# Shaping a minibinder against methionine–tRNA ligase

The target is methionine–tRNA ligase, the enzyme that attaches methionine to its tRNA; the sequence here may cover just one domain. The site combines short strands with loops, offering hydrophobic side chains, exposed backbone and several charges. All structures and binding outcomes below are computed, with no experimental measurement behind them.

Target sequence: MSDEPMVPENTPKAEEPKPDPKISINKFFETELRVARILEAERVENADRLLKLQIDLGTERRQLVAGIAESYTPESLIGRSIIVVANLKPARIRGVDSDGMLLAATVDGRAVLASFDGEIPPGTQVG

Starting binder: NEKESAYEESEELFEYFQKKYSKNLSPKQQKEFQDLVEVAYANNPGIDSEEEMEEMFKKLLKKVQQ

Co-folded model of the target and the binder:
């Protein structure tokens, strides 16, 4: 089965224009992208593919849940710098709070984290 | 508080669709489906539209049944 879109093509909301495949730079900056450093990582109980991460965002510490356990062990992540979307709405998964989203490429169904070329202070703006 | 309510609403919406779309699956399919939807939601958090959440569940259900 192909990865067809989940919604019918060209079914916009009534009063909205047809989706434009390109966005303005201002729309991109609505997303708050920050460097974070992983301080702690552990498996989520009874969720084989989920990791619970404590991250340093410079001005605060946060918790994320990410489905990257097939690619990374908890110990391999400690100290790693990642890119986080910091202004997403709250989520709870398996009773575990998640405040943000890490960015990863997906290669053959597996997550691959970006790495930085050098040491970057937690909280640094990306983009 | 308002933040706790947002966490709860997020979880309730997810669990509603998990139950809705799991009921006709075998135990093996239910486990696979549960793993897939949890990963997708964890890696794409902040979905608060019933329509967007349902579309995610329907897409992943097709993968489990193929």
């Amino acid at each position: 089965m192909s990865d067809e879109p989940m919604v019918p093509e060209n079914t916009p909301k009534a009063e909205e224009p047809k989706p434009d495949p390109k966005i303005s730079i201002n729309k991109f900056f609505e997303t708050e992208l920050r460097v974070a450093r992983i301080l702690e990582a552990e498996r989520v109980e009874n969720a084989d593919r989920l990791l619970k991460l404590q991250i340093d965002l410079g001005t605060e510490r946060r918790q994320l849940v990410a489905g990257i356990a097939e690619s990374y062990t908890p110990e391999s992540l400690i100290g790693r710098s990642i890119i986080v979307v910091a202004n997403l709405k709250p989520a709870r998964i398996r009773g575990v709070d998640s405040d943000g989203m890490l960015l990863a490429a997906t290669v053959d169904g597996r997550a691959v984290l970006a790495s930085f070329d050098g040491e970057i202070p937690p909280g640094t703006q990306v983009g | 508080n308002e933040k706790e309510s947002a966490y709860e609403e997020s979880e309730e919406l997810f669990e509603y669709f998990q139950k809705k779309y799991s009921k006709n699956l075998s135990p093996k399919q239910q486990k696979e489906f549960q793993d897939l939807v949890e990963v997708a939601y964890a890696n794409n958090p902040g979905i608060d539209s019933e329509e967007e959440m349902e579309e995610m569940f329907k897409k992943l259900l097709k993968k489990v049944q193929q």

The binder has 66 residues in three helices. Helix 1 lies along target Pro90, Ala91 and Arg92. Helix 2 runs past target Arg49, Leu50, Val65 to Gly67, Ile93 and Arg94, and the following loop reaches target Met101. Every edit is in the binder, and each mutant is compared with the baseline, the best design so far.

## The charged rim and helix 1

The first mutant is D35S+E55L. Binder Asp35 forms a salt bridge with target Arg49 but also sits near the like-charged target Asp48; Glu55, in helix 3, has no lasting target contact. Applied to this binder, the pair is predicted to be neutral for binding. Ser35 hydrogen-bonds to Arg49 and binder Glu32 picks up a salt bridge to it, which may offset the lost charge.

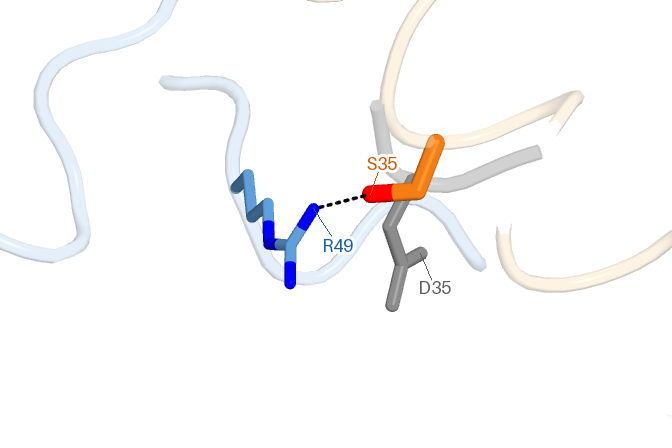
D35S beside target Arg49, with the old side chain in gray, the new one in orange and the target in blue. Dashes in these pictures mark polar contacts in a single prediction; the text counts only contacts that most of the models share.

E4H replaces a helix 1 glutamate that pairs with target Arg92 and lies near target Asp97. The predicted call is no difference. His4 only grazes Arg92, so losing an attraction and a repulsion together may roughly cancel.

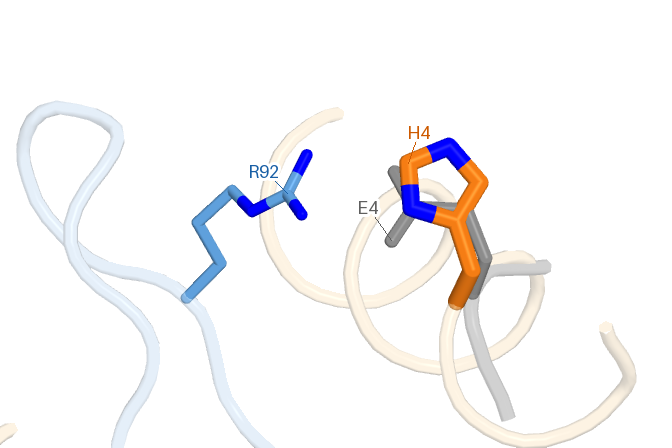
E4H with target Arg92.

In A6V+E8Y, binder Ala6 rests against target Pro90, while Glu8 just brushes target Arg92. The mutant is classified as affinity-reducing in the prediction. Val6 hardly reaches Pro90, Tyr8 finds no stable partner, and binder Tyr7 and Ser10 lose contact with target Asp99 and Ala91, respectively. The added bulk may shift helix 1, though neither edit can be singled out.

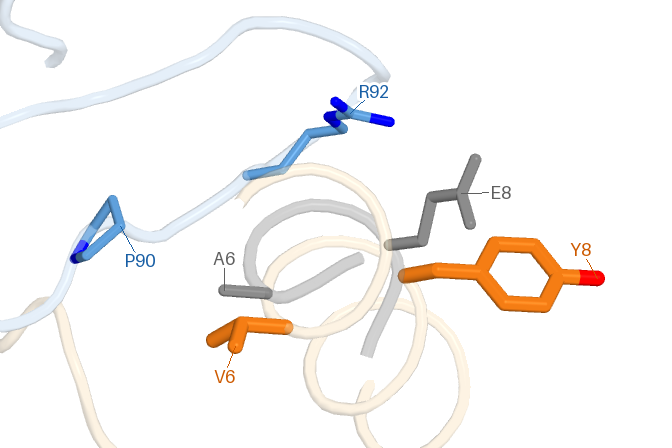
A6V+E8Y with target Pro90 and Arg92.

E11D shortens a binder side chain that lies against target Arg92 and hydrogen-bonds to the backbone of target Gly95. The model gives impaired binding. Asp11 still touches Arg92, but the hydrogen bond is gone. Since the charge is the same, glutamate's extra reach is probably what counts.

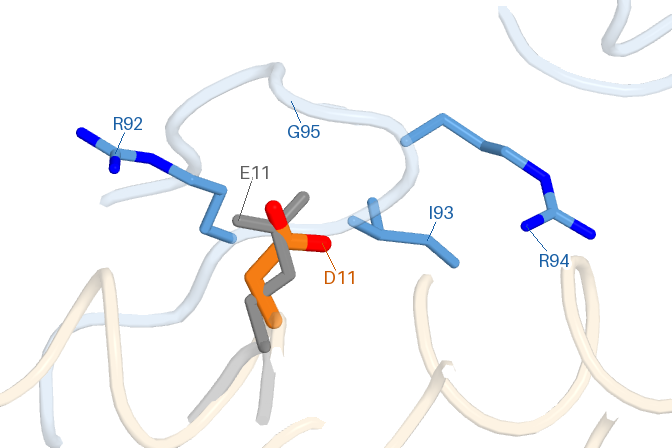
E11D with target Arg92, Ile93, Arg94 and Gly95.

K3L+K31N removes two binder lysines: Lys3 skims target Pro90 and Asp99, and Lys31 forms a salt bridge with target Asp48. Predicted binding is unchanged relative to the baseline. Leu3 settles against Pro90, Asn31 loses touch with the target, and binder Phe14 and Glu38 meet target Ile93. The salt bridge may be dispensable, or the new packing may compensate.

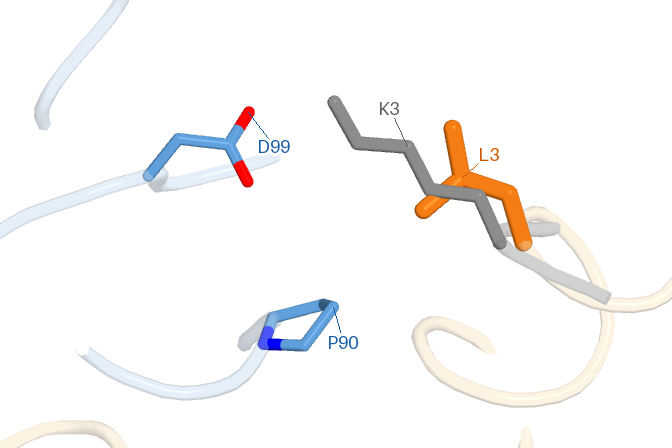
K3L with target Pro90 and Asp99.

## Helix 3 and the end of helix 2

K62G removes a helix 3 side chain that makes no persistent target contact. The edit is predicted to be neutral for binding. Gly62 makes no contact either, and although glycine tends to destabilize helices, a position this near the chain's end may tolerate it.

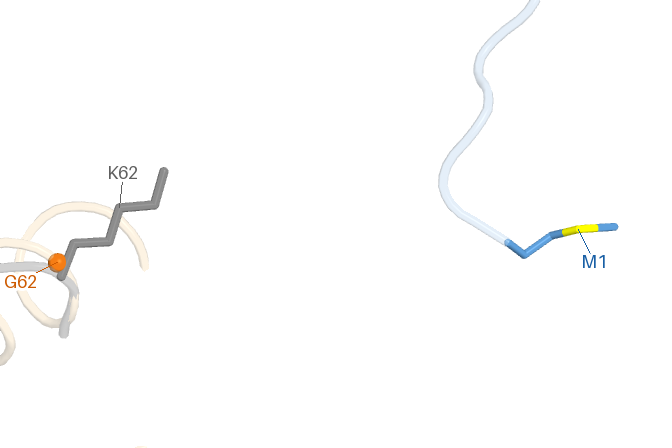
K62G with target Met1.

Y41W+K63E changes binder Tyr41, which lies against target Ala91 and Ile93, and Lys63, which stays clear of the target. The computed call is worse. Trp41 keeps both contacts and adds a hydrogen bond to the backbone of target Arg92, while Glu63 remains unengaged. The contacts do not explain the decline; ring bulk or the charge reversal in helix 3 could be responsible.

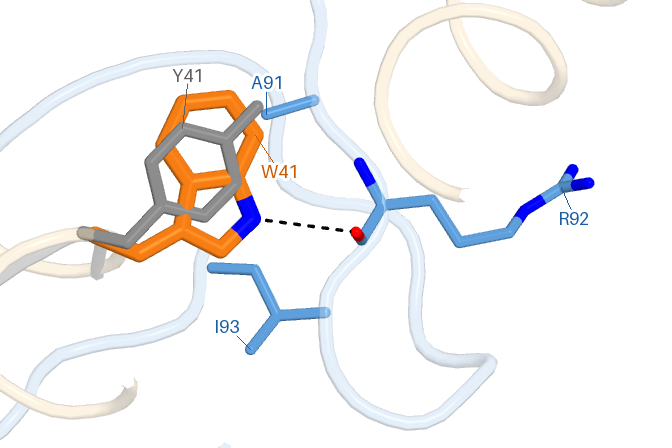
Y41W with target Ala91, Arg92 and Ile93.

N43S shortens binder Asn43, which touches target Gly67 and hydrogen-bonds to its backbone. The predicted class is affinity-neutral. Ser43 gives up Gly67 and only brushes target Met101, suggesting that this hydrogen bond contributes little.

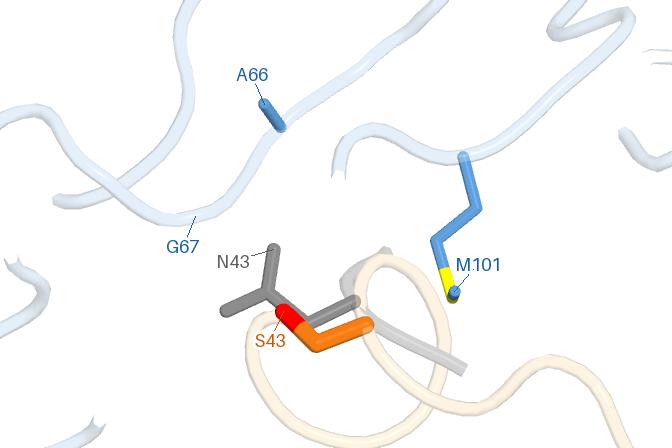
N43S with target Ala66, Gly67 and Met101.

F57L alters a helix 3 phenylalanine with no sustained target contact. The model reports impaired binding. Leu57 also stays off the target, yet binder Tyr41 loses target Ala91, while binder Glu32 gains a salt bridge to target Arg49. Phe57 may help the binder's own core hold helix 2 in position.

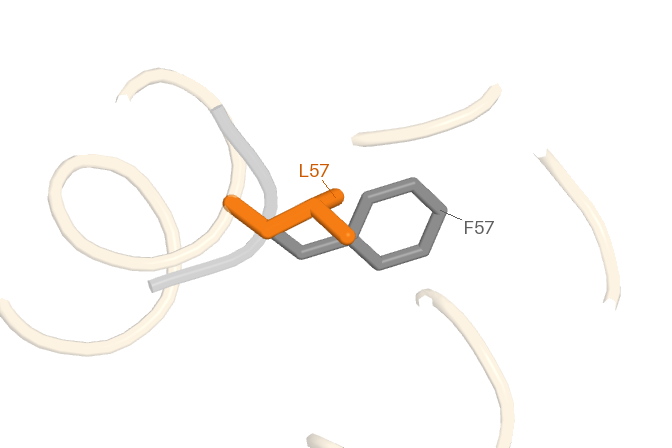
F57L, with no target residue near enough to be drawn.

V39S+A42L edits the face of helix 2, where binder Val39 meets target Arg49 and Gly67, and Ala42 sits against target Val65 and Ala66. Predicted binding is greatly weakened relative to the baseline. Ser39 loses hold of the target, Leu42 trades Ala66 for target Ile93, and binder Ser10 lets go of target Ala91 and Arg92. Leucine may wedge the surfaces apart, but the loss of valine's hydrophobic surface could also contribute.

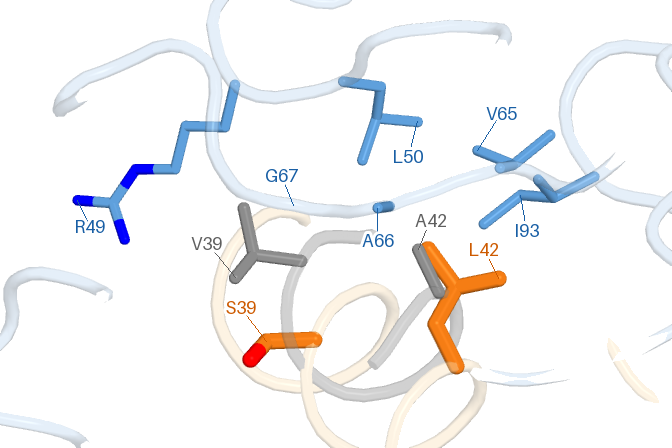
V39S+A42L with target Arg49, Leu50, Val65, Ala66, Gly67 and Ile93.

A42K+E55N changes binder Ala42, nestled against target Val65 and Ala66, along with the non-contacting Glu55. Applied to this binder, the pair is predicted to be severely detrimental to binding. No reliable bound arrangement emerges, so new contacts cannot be read. A long, charged lysine would plausibly fit poorly in alanine's hydrophobic niche, though its effect is not isolated.

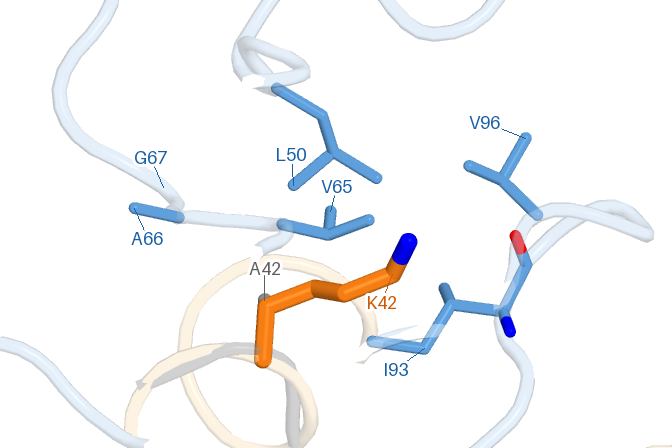
A42K laid onto the earlier design's pose, with target Leu50, Val65, Ala66, Gly67, Ile93 and Val96.

N43E+F57W replaces binder Asn43, the partner of target Gly67, and Phe57, which lies away from the interface. The predicted call is far worse. Glu43 merely grazes target Met101 and Trp57 makes no steady contact; binder Glu11, Val39 and Tyr41 lose target Gly95, Gly67 and Ala91, respectively. Serine at 43 gives up Gly67 without penalty, so the new charge or a disturbed core around position 57 is a likelier cause than that lost bond.

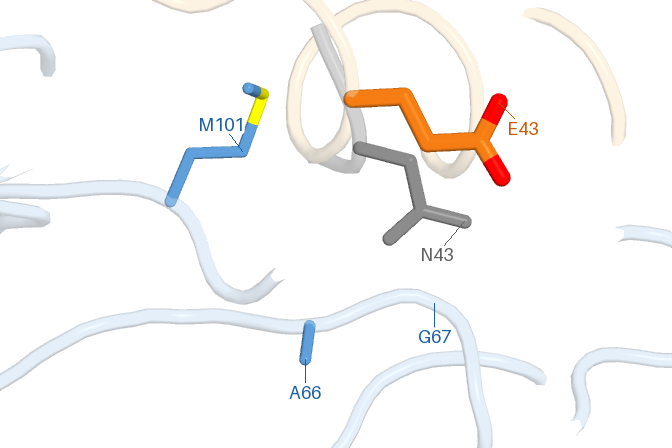
N43E with target Ala66, Gly67 and Met101.

## The binder loop and the target's Arg92–Gly95 stretch

F33L+P45Q pairs binder Phe33, which has no regular target partner, with Pro45, a loop residue resting on target Leu88 and Met101. The mutant is computed to be affinity-neutral. Gln45 keeps Met101, reaches target Ala91 and hydrogen-bonds to target Ser98. Meanwhile, binder Glu11 loses its bond to target Gly95, and Lys31 and Asp35 lose their salt bridges, so gains and losses may balance.

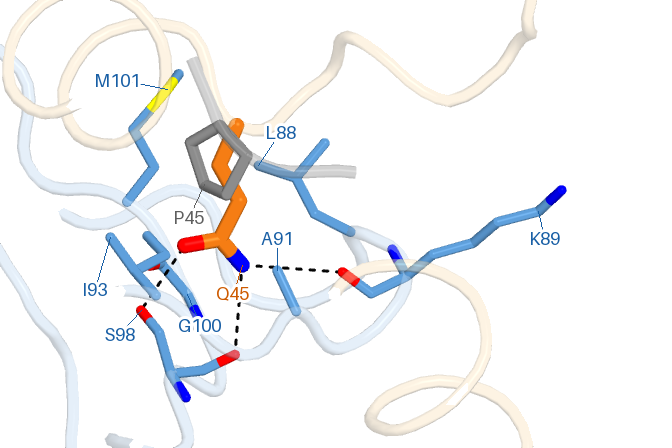
P45Q with target Leu88, Lys89, Ala91, Ile93, Ser98, Gly100 and Met101.

E11F+E55L changes binder Glu11, which contacts target Arg92 and Gly95, and Glu55, off the interface. The model returns impaired binding. Phe11 lies against Arg92, but its ring cannot make the hydrogen bond to Gly95, and the salt bridges from binder Lys31 and Asp35 also disappear. E55L appears earlier in a neutral pair, so position 11 is the likelier cause, as with aspartate.

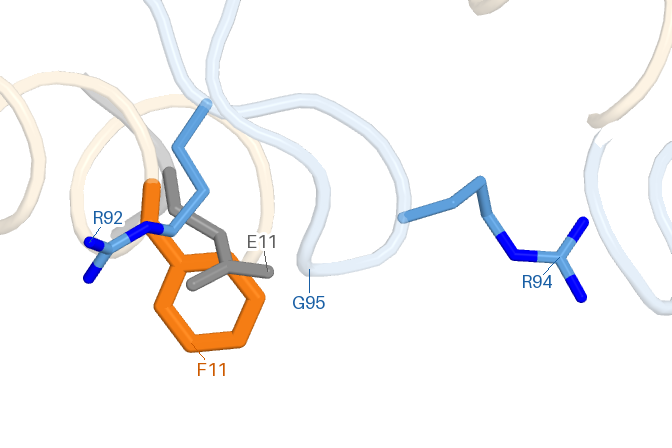
E11F with target Arg92, Arg94 and Gly95.

E38D shortens a helix 2 glutamate that touches target Leu50 and forms a salt bridge with target Arg94. Predicted binding is improved, and this mutant becomes the baseline. Asp38 keeps those interactions, while binder Gln18 gains a hydrogen bond to Arg94, Gln34 one to the backbone of target Asn46, and Lys3 a salt bridge to target Asp99. The shorter acid may let the surfaces sit closer. The same substitution fares differently at position 11, so the best length seems to depend on the local gap.

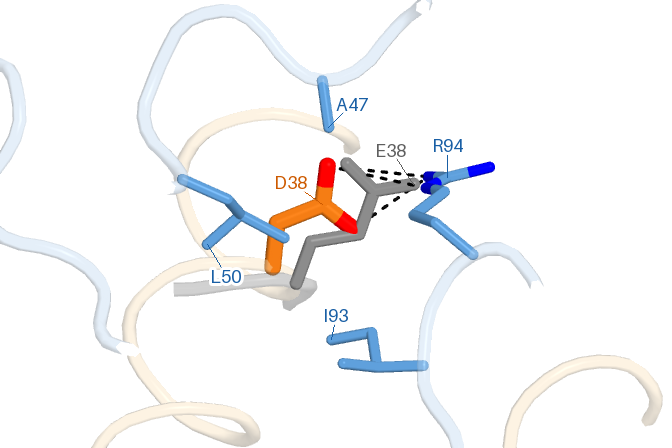
E38D with target Ala47, Leu50, Ile93 and Arg94.

Y7A+Y41H, made on the Asp38 baseline, replaces two binder tyrosines. Tyr7 spreads over target Pro90, Ala91, Arg92, Asp97 and Asp99, hydrogen-bonding to the last, while Tyr41 lies against target Ala91 and Ile93. The pair is predicted to be beneficial for binding, and both edits join the baseline.

Ala7 retains only Ala91, and His41 only Ile93. Binder Glu11 gains a hydrogen bond to the backbone of target Arg94, and Glu4 no longer sits near Asp97, although Ala6 loses Pro90 and Ser10 loses its bond to Arg92. Smaller side chains may allow better seating despite the lost contacts, but the credit cannot be divided between the edits.

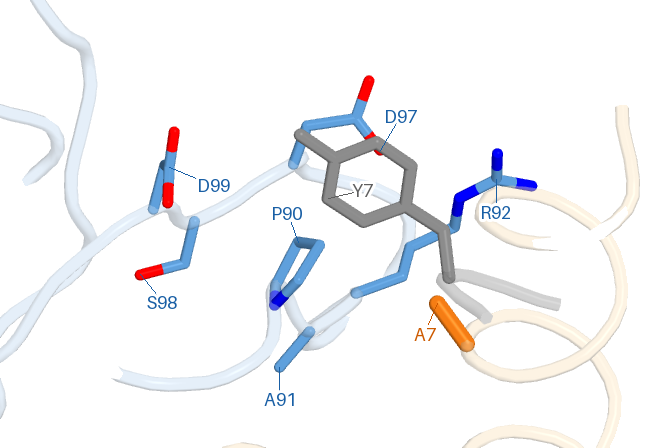
Y7A with target Pro90, Ala91, Arg92, Asp97, Ser98 and Asp99.

## Along helix 2 and into the loop

L36E puts an acid in place of binder Leu36, which makes only glancing contact with target Arg49. The predicted call is no difference. Glu36 forms a salt bridge with Arg49, but binder Glu32 and Asp35 already serve that arginine, so another acid probably adds little.

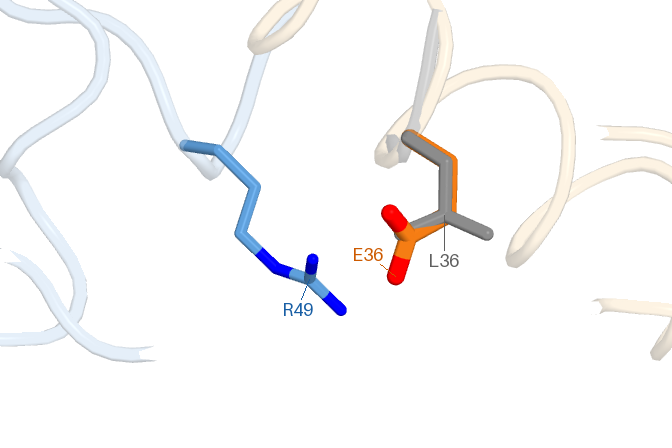
L36E with target Arg49.

E32I+A42Y replaces binder Glu32, paired with target Arg49, and Ala42, which in this baseline rests on target Ala66. The prediction classes the mutant as strongly affinity-reducing. Ile32 loses the salt bridge, while Tyr42 touches target Val65, Ala66 and Gly67 and hydrogen-bonds to the backbone of target Leu102. Those added contacts do not account for the decline. Crowding at 42 would fit the leucine and lysine results, though the lost salt bridge may share the blame.

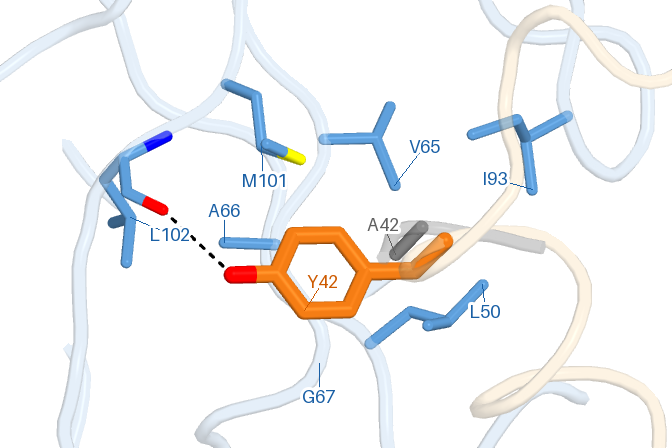
A42Y with target Leu50, Val65, Ala66, Gly67, Ile93, Met101 and Leu102.

P45V+Q65L changes binder Pro45, now touching only target Met101, and Gln65, which has no stable contact. The model gives essentially unaltered binding. Neither new side chain engages the target, but binder Asn44 takes over Met101 and His41 bonds to the backbone of target Arg92, while Glu11 loses its bond to Arg94. As with glutamine at 45, the interface seems able to adjust.

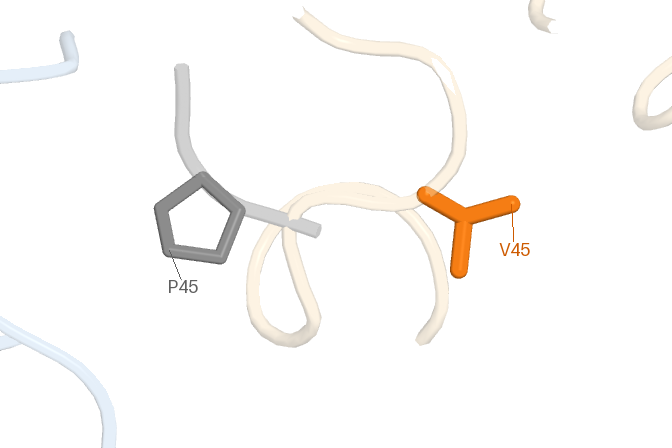
P45V, with the old binder laid onto the new pose and no target residue close enough to be drawn.

## What this target wants from a binder

The best design carries Y7A+E38D+Y41H. It is predicted to bind far better than the starting binder, and its interface is modelled with confidence.

Final binder: NEKESAAEESEELFEYFQKKYSKNLSPKQQKEFQDLVDVAHANNPGIDSEEEMEEMFKKLLKKVQQ

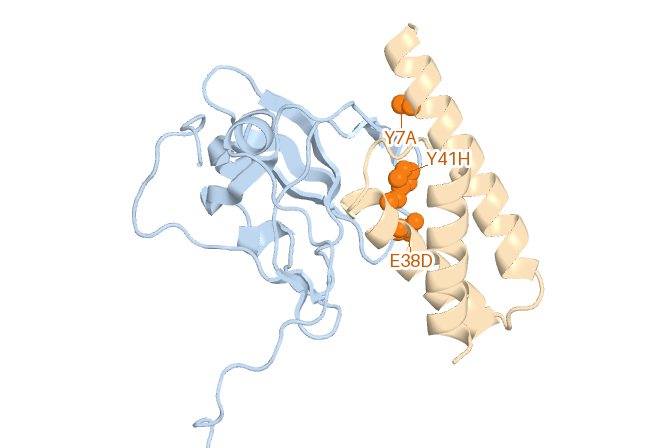
The final complex, with the target in pale blue, the binder in pale orange and side chains that differ from the start as orange spheres.

The predictions favor acids of the appropriate length near target Arg94: a long glutamate at binder position 11, reaching the backbone of Arg94 and Gly95, and a short aspartate at 38, pairing with the Arg94 side chain beside Leu50.

They also favor compact residues against the target's strands. Binder Ala7 on target Ala91 and His41 on target Ile93 work as a pair. Ala42 on target Ala66 is best kept small, since every mutant that enlarges it fares far worse, although each carries a second edit. Binder Val39 is prudent to retain, as is Phe57, which may support the fold.

The rim looks more forgiving. Binder Glu4, Lys31, Glu32 and Asp35 pair with target Arg92, Asp48 and Arg49, yet positions 4, 31 and 35 accept substitutions in neutral mutants, as does Pro45 in the loop. The predictions argue against bulk at 42, enlarging 6 and 8 together, and shortening or removing the acid at 11. On this surface, an extra contact does not by itself improve predicted binding, and a close fit appears to matter more.